# Fitting a nanobody to an allergen V5/Tpx-1 related protein

How can a binder loop pair with an exposed strand while its side chains accommodate aromatic rings, a histidine and a negative charge nearby? That is the chemical problem at this site on the target, an allergen V5/Tpx-1 related protein from Cyanobacteriota. Every structure, gain, loss and neutral result here is computed rather than measured.

Target sequence: MNAEISYVARQHSRDMATKNVTFSHDGFDNRAKAVGKTIPYRSFAENLAYIKGYPDLAEVAVKGWINSPGHRKNMEGNFNLTGVGIAKNSDGEYYFTQLFLLQR

Starting nanobody: QVQLQESGGGLVQAGGSLRLSCAASGYTFSLLSMAWYRQAPGKEREFVAAISRGGSTKYADSVKGRFTISRDNAKNTVYLQMNSLKPEDTAVYYCAARYRDASFYAEYWGQGTQVTVSS

Backbone model:
Amino acid sequence: MNAEISYVARQHSRDMATKNVTFSHDGFDNRAKAVGKTIPYRSFAENLAYIKGYPDLAEVAVKGWINSPGHRKNMEGNFNLTGVGIAKNSDGEYYFTQLFLLQR
Amino acid sequence: QVQLQESGGGLVQAGGSLRLSCAASGYTFSLLSMAWYRQAPGKEREFVAAISRGGSTKYADSVKGRFTISRDNAKNTVYLQMNSLKPEDTAVYYCAARYRDASFYAEYWGQGTQVTVSS
């Protein structure tokens, strides 16, 4: 888990939670550019999740999401570095962004 | 996992032709949109051509009518046919792939192949 990648991921989650952007990959190229300035990469990926509900269920769902077979496939898909960003809004909506890179 | 390997670069005289190939490893090639970019010395990487997974194509104005992008899903390969080459086409050419769905978006880059067009 890389702190600088997680910072970039969190900014997108915050933008979705505050409704500045929709639940989407909007800005993907800008996030890739921002990370790439400090960590050269050959591959870059973004995985998103959304949940609304009890805080305990949201934490369980996040852990399940990070460890799911689909998520493991992405982590096994030629990437060696990752960061996760989480944001919540006052409506109890949780937005998750995970970024993945294959460094040089 | 997706890996991209370019080939077909080399030295060619102005007015000549080259065909670049990019072989992709993986069973999901048909779900990828594919593109070619190039980077000349001292310049930023620039878009050349793209082909969607449905086969729709897009070209930079500087190459329209001279370059043709195509894909062969049975061979997991994308091609760039480059005709009427000019010295200003000299660059490292990169293959790129993108996969996108509602939750996952990824871009993958090859290592590049050198194209040199002499006058």

Numbering is sequential along each chain, with no antibody scheme. The binder's CDR3 loop and adjoining framework run beside a target strand, with backbone hydrogen bonds from binder S103, Y105, E107 and W109 to target L48, E46, F44 and R42, respectively. Each variant mutates the running best, initially the starting nanobody, and is compared with it.

## 1. A106→K

Problem: Binder A106 rests against target A45. What happens when it becomes lysine?

Solution: Predicted affinity is far lower, so alanine stays. No reliable pose emerges, but a long, charged side chain may fit poorly where a methyl group meets the strand.

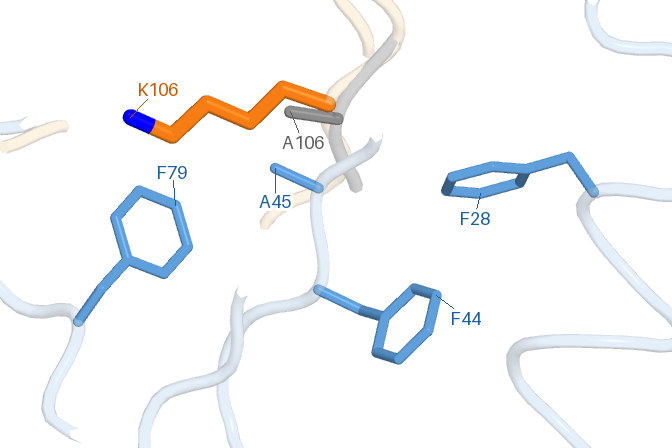
A106→K, with the old side chain in gray, the new one in orange and target F28, F44, A45 and F79 in blue. These views use one predicted model apiece and draw its polar contacts as dashes; the description keeps to bonds found in a majority of the models.

## 2. S103→H and A106→Y

Problem: Binder S103 pairs with the backbone of target L48, and A106 touches target A45. How do two aromatic replacements fare?

Solution: The modelled interaction gets weaker, and neither is kept. The pose is uncertain. Crowding at 106 is plausible, though the two effects cannot be separated.

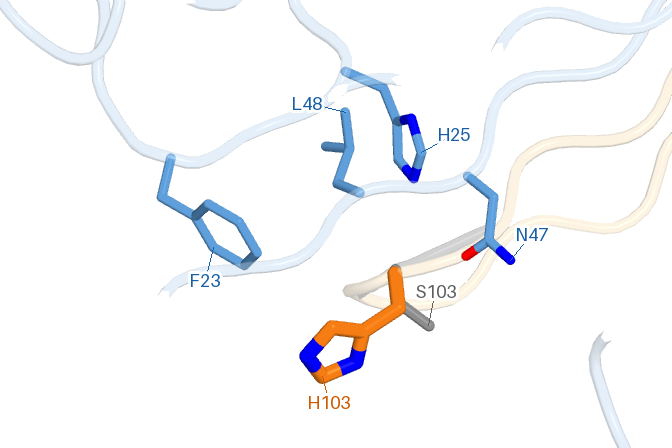
S103→H with target F23, H25, N47 and L48.

## 3. Y105→I

Problem: Binder Y105 lies against target H25 and F28 and pairs with the backbone of target E46. What does isoleucine do here?

Solution: The predicted effect is positive, and Y105→I enters the running best. Isoleucine keeps those contacts and also nestles against target E46. Binder R98 now reaches target F28, and the backbone of binder A102 hydrogen-bonds to target H25. A compact hydrophobic side chain probably lets the loop settle more snugly.

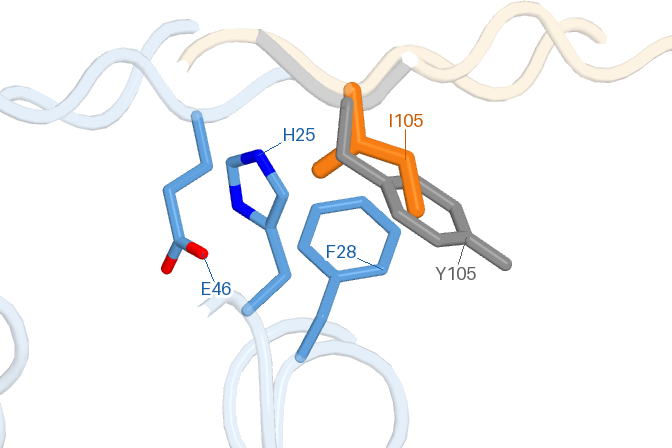
Y105→I with target H25, F28 and E46.

## 4. S103→Y and F104→L

Problem: Binder S103 pairs with target L48. Binder F104 touches target A45, E46, N47 and N74, and its backbone bonds to target H25. What follows from tyrosine at 103 and leucine at 104?

Solution: Predicted affinity is about the same, so the running best stands. Both backbone bonds persist. Y103 adds contact with target F23, while L104 lies against only target N47. A gain at one position may offset a loss at the other.

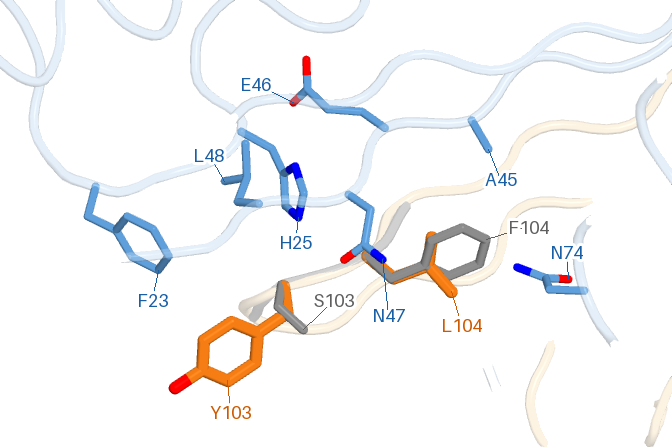
S103→Y and F104→L with target F23, H25, A45, E46, N47, L48 and N74.

## 5. R100→S

Problem: Binder R100 leans on target H25. How does serine compare?

Solution: This variant is predicted to bind more weakly and is dropped. Serine only grazes target H25, and binder Q1 loses contact with target G77. Arginine's length probably helps it cover the histidine ring.

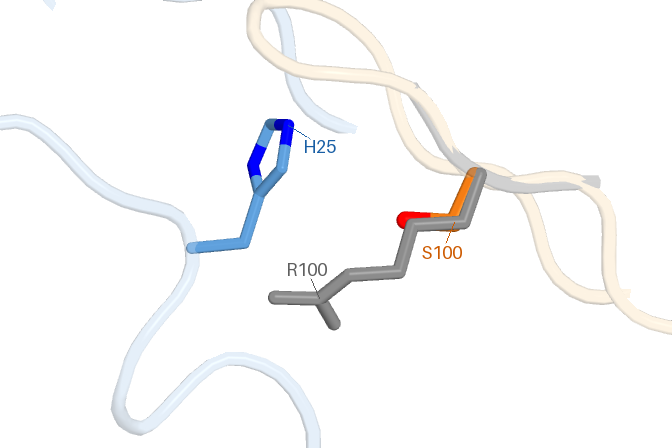
R100→S with target H25.

## 6. F104→Q and E107→N

Problem: Binder F104 sits against target A45, E46, N47 and N74. Binder E107 touches target F28, hydrogen-bonds to target Y41 and the F44 backbone, and lies near the like charge of target D29. What do two amides change?

Solution: The modelled interaction gets much weaker, and both are discarded. Q104 shifts its side-chain contacts to target G70 and K73, while N107 bonds to target D29 instead of Y41. Binder R100 and A102 lose target H25, and binder R98 loses target F28. Removing the phenyl ring is a plausible cause, but neither mutation is isolated.

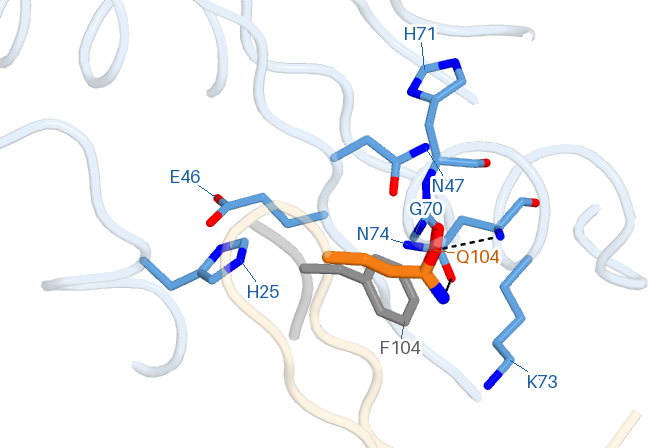
F104→Q with target H25, E46, N47, G70, H71, K73 and N74.

## 7. I105→L and Y108→N

Problem: Binder I105 contacts target H25, F28 and E46, while Y108 contacts target S43 and N78. How do leucine and asparagine perform?

Solution: The predicted effect is roughly neutral, and neither is adopted. Leucine retains target H25, F28 and the backbone pairing, and N108 hydrogen-bonds to target S43. Binder R100, D101 and A102 release target H25, while binder S103 gains bonds to target H25, N47 and L48. Similar hydrophobic chemistry at 105 and rearranged hydrogen bonds seem to preserve the fit.

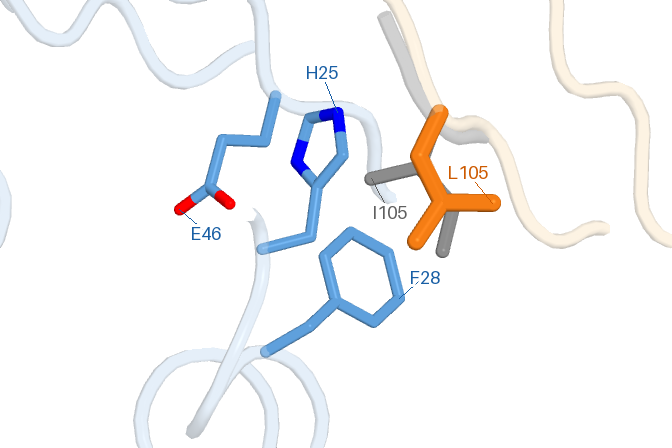
I105→L with target H25, F28 and E46.

## 8. A106→L

Problem: Binder A106 meets target A45 with a single methyl group. What is the effect of a larger hydrophobic side chain?

Solution: Predicted affinity is lower, so alanine remains. Leucine still touches target A45 but finds no new partner, and binder A102 loses its bond to target H25. Together with the lysine and tyrosine variants, this suggests limited room at 106.

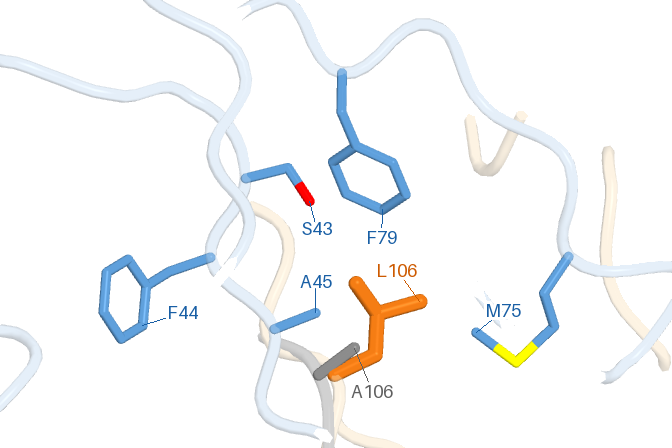
A106→L with target S43, F44, A45, M75 and F79.

## 9. R98→Y

Problem: Binder R98 lies against target F28 and forms a salt bridge with target D29. What happens with tyrosine?

Solution: The predicted effect is negative, and arginine stays. Tyrosine makes no lasting target contact, although binder Y99 and Y108 gain contacts with target M75, and binder E107 with target F44. These apparently cannot replace the charge pair and the F28 contact.

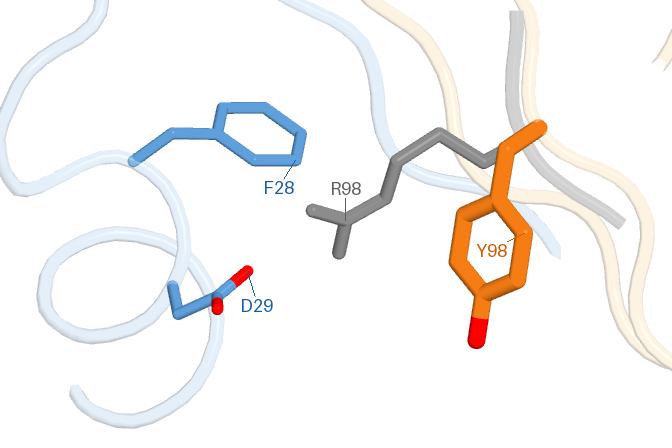
R98→Y with target F28 and D29.

## 10. F104→I and I105→Y

Problem: Binder F104 touches target A45, E46, N47 and N74, and I105 touches target H25, F28 and E46. What if the two side chains trade places?

Solution: The variant is predicted to bind far more weakly and is set aside. No dependable pose shows why. Tyrosine has already fared worse than isoleucine at 105, and losing the ring at 104 may add to that cost.

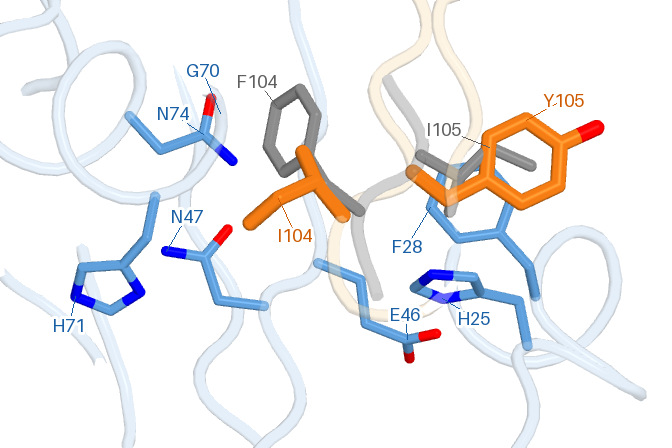
F104→I and I105→Y with target H25, F28, E46, N47, G70, H71 and N74.

## 11. F104→I and I105→K

Problem: Binder F104 covers the target strand around N47, while I105 faces target H25 and F28. How does isoleucine at 104 combine with lysine at 105?

Solution: Predicted affinity is much lower, leaving the running best unchanged. The binder cannot be placed reliably. Removing a ring and introducing a charge may disrupt neighboring hydrophobic contacts, with each mutation's share unknown.

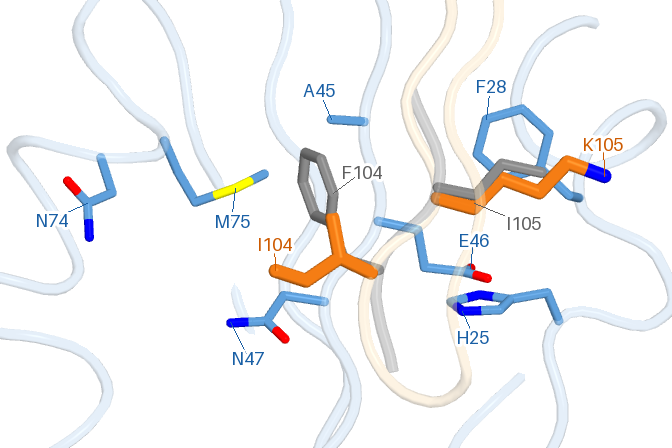
F104→I and I105→K with target H25, F28, A45, E46, N47, N74 and M75.

## 12. R98→N

Problem: Binder R98 engages both target F28 and D29. What does a short, neutral amide do in its place?

Solution: The predicted effect is strongly negative, so R98 is retained. There is no trustworthy pose, but both replacements at 98 suggest that arginine's reach and positive charge matter.

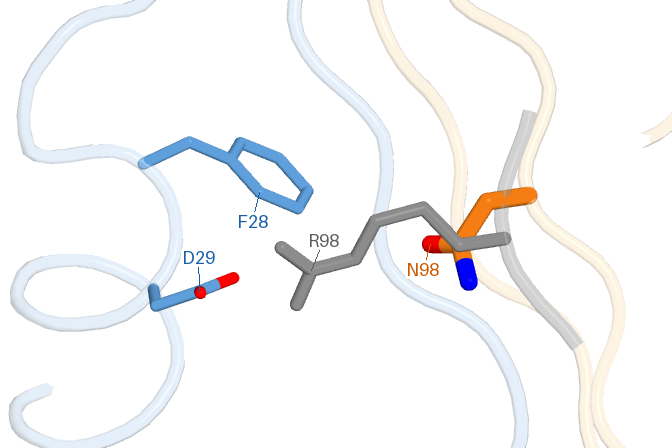
R98→N with target F28 and D29.

## 13. Y108→E

Problem: Binder Y108 rests on target S43 and N78. How does the site respond to glutamate?

Solution: The modelled interaction is essentially unchanged, and tyrosine stays. E108 touches and hydrogen-bonds to target S43. Binder S103 gains bonds to target H25, N47 and L48, while binder D101 and A102 lose target H25 and binder F104 loses target E46. As with asparagine, a polar contact seems able to stand in for the ring.

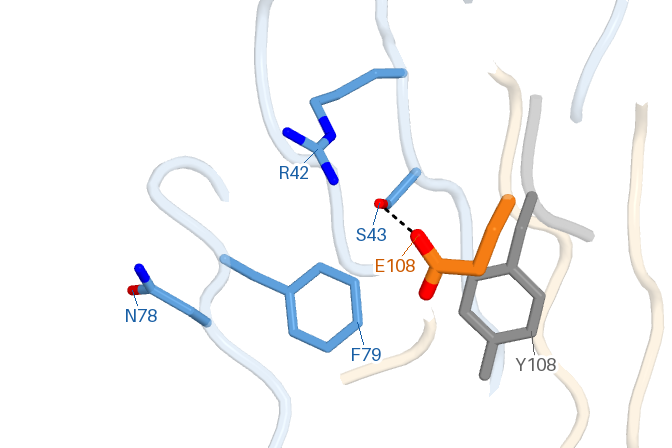
Y108→E with target R42, S43, N78 and F79.

## 14. I105→K

Problem: Binder I105 sits among target H25, F28 and E46. What does lysine do on its own?

Solution: The modelled interaction gets weaker, so isoleucine remains. Lysine keeps target H25, F28 and the backbone pairing but loses the packing against target E46. Binder Q1, R98 and A102 lose target G77, F28 and H25, respectively. Its flexible, charged chain probably fills this space less well.

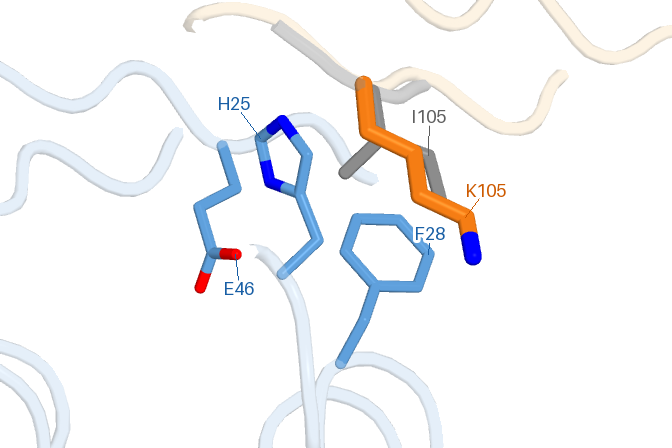
I105→K with target H25, F28 and E46.

## 15. A102→K and E107→Q

Problem: Binder A102 bonds through its backbone to target H25. Binder E107 contacts target F28, Y41 and F44, close to the acidic target D29. What results from lysine at 102 and glutamine at 107?

Solution: Predicted affinity is higher, and both mutations are carried forward. Q107 keeps target F28 and the F44 backbone pairing, without the Y41 bond or the charge conflict. K102 only brushes target H25, and binder D101 loses its bond there. A more positive loop may suit this surface, but neither mutation can take the credit alone.

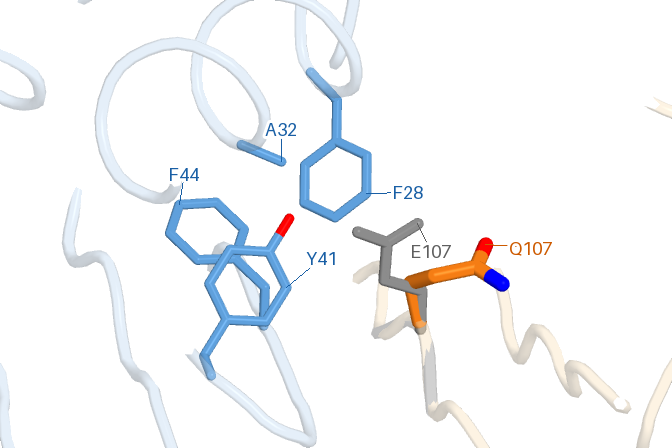
E107→Q with target F28, A32, Y41 and F44.

## 16. S103→R

Problem: Binder S103 holds target L48 through backbone pairing. What changes with arginine?

Solution: This variant is predicted to bind more tightly and becomes the running best. R103 preserves the pairing and lies against target F23, while binder D101 regains its backbone bond to target H25. The added contact, a shift in how the loop sits, or both may explain the gain.

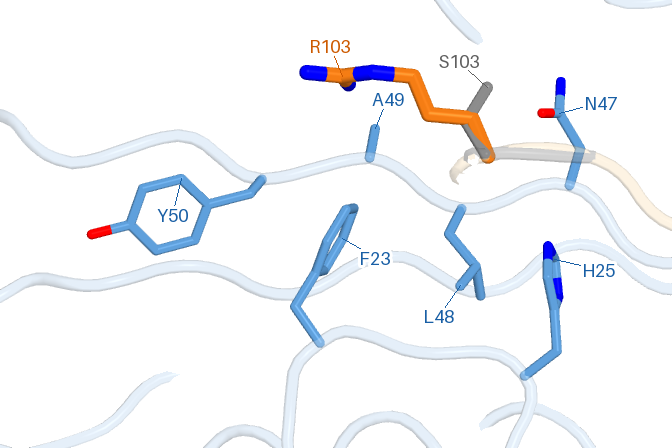
S103→R with target F23, H25, N47, L48, A49 and Y50.

## 17. R103→V

Problem: Binder R103 touches target F23 and pairs with target L48. How does valine compare?

Solution: Predicted affinity holds about level, and arginine stays. Valine makes both contacts, suggesting that positive charge is dispensable here.

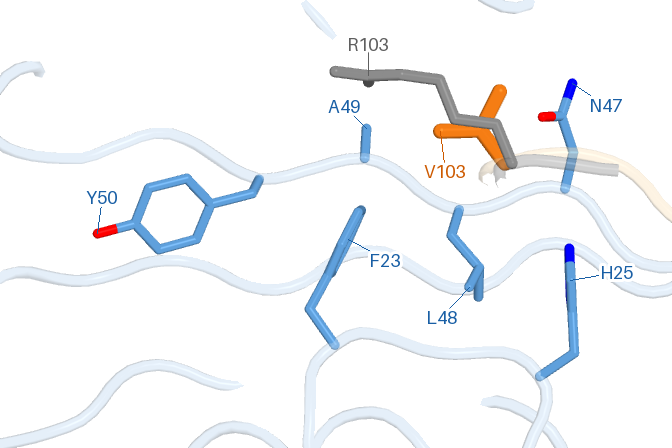
R103→V with target F23, H25, N47, L48, A49 and Y50.

## 18. R103→G and Q107→D

Problem: Binder R103 and Q107 touch target F23 and F28, respectively, and both pair with the target strand. What do glycine and aspartate do together?

Solution: The predicted effect is about neutral, and the running best stands. Both pairings survive. G103 loses target F23 but bonds to target H25, which binder D101 and K102 release. D107 keeps target F28 and brings a negative charge back near target D29.

The framework may compensate: binder E44 forms a salt bridge with target K33, binder V2 bonds to target N78, and binder R45 no longer sits near the like charge of target R104. Neither the F23 contact nor neutrality at 107 appears essential.

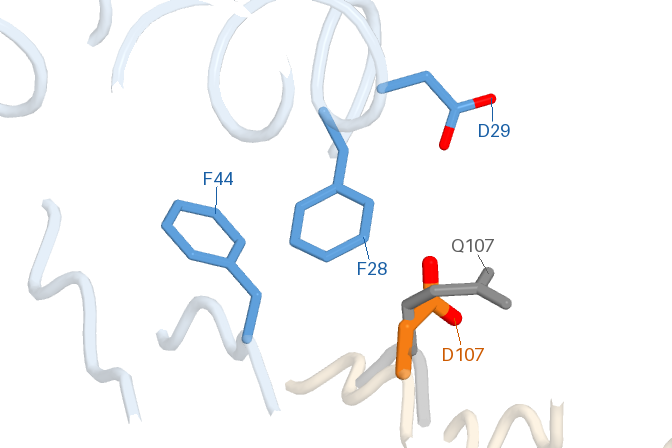
Q107→D with target F28, D29 and F44.

## What this target wants from a binder

The overall best is variant 16, carrying A102→K, S103→R, Y105→I and E107→Q. Its predicted affinity is far higher than the starting nanobody's, with moderate confidence in the modelled interface.

Final sequence: QVQLQESGGGLVQAGGSLRLSCAASGYTFSLLSMAWYRQAPGKEREFVAAISRGGSTKYADSVKGRFTISRDNAKNTVYLQMNSLKPEDTAVYYCAARYRDKRFIAQYWGQGTQVTVSS

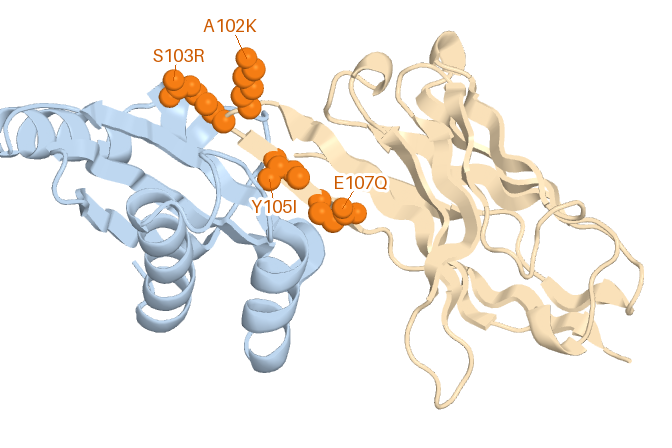
The whole final complex, with the target in pale blue, the binder in pale orange and side chains that differ from the start as orange spheres.

The predictions favor a binder whose backbone pairs with the target strand at positions 103, 105, 107 and 109. Around that pairing, they favor arginine at 98 for target D29 and F28, a branched hydrophobic residue at 105 for target H25 and F28, and small alanine at 106 against target A45. Arginine is preferred to serine at 100. Phenylalanine at 104 looks worth keeping, although it is only ever changed alongside another residue.

Other binder positions allow more freedom. Arginine and valine serve similarly at 103, and 108 accepts aromatic or polar side chains beside target S43. Lysine at 102 and glutamine at 107 are favored as a pair. The predictions argue against enlarging 106, placing lysine or tyrosine at 105, or giving up the salt bridge at 98.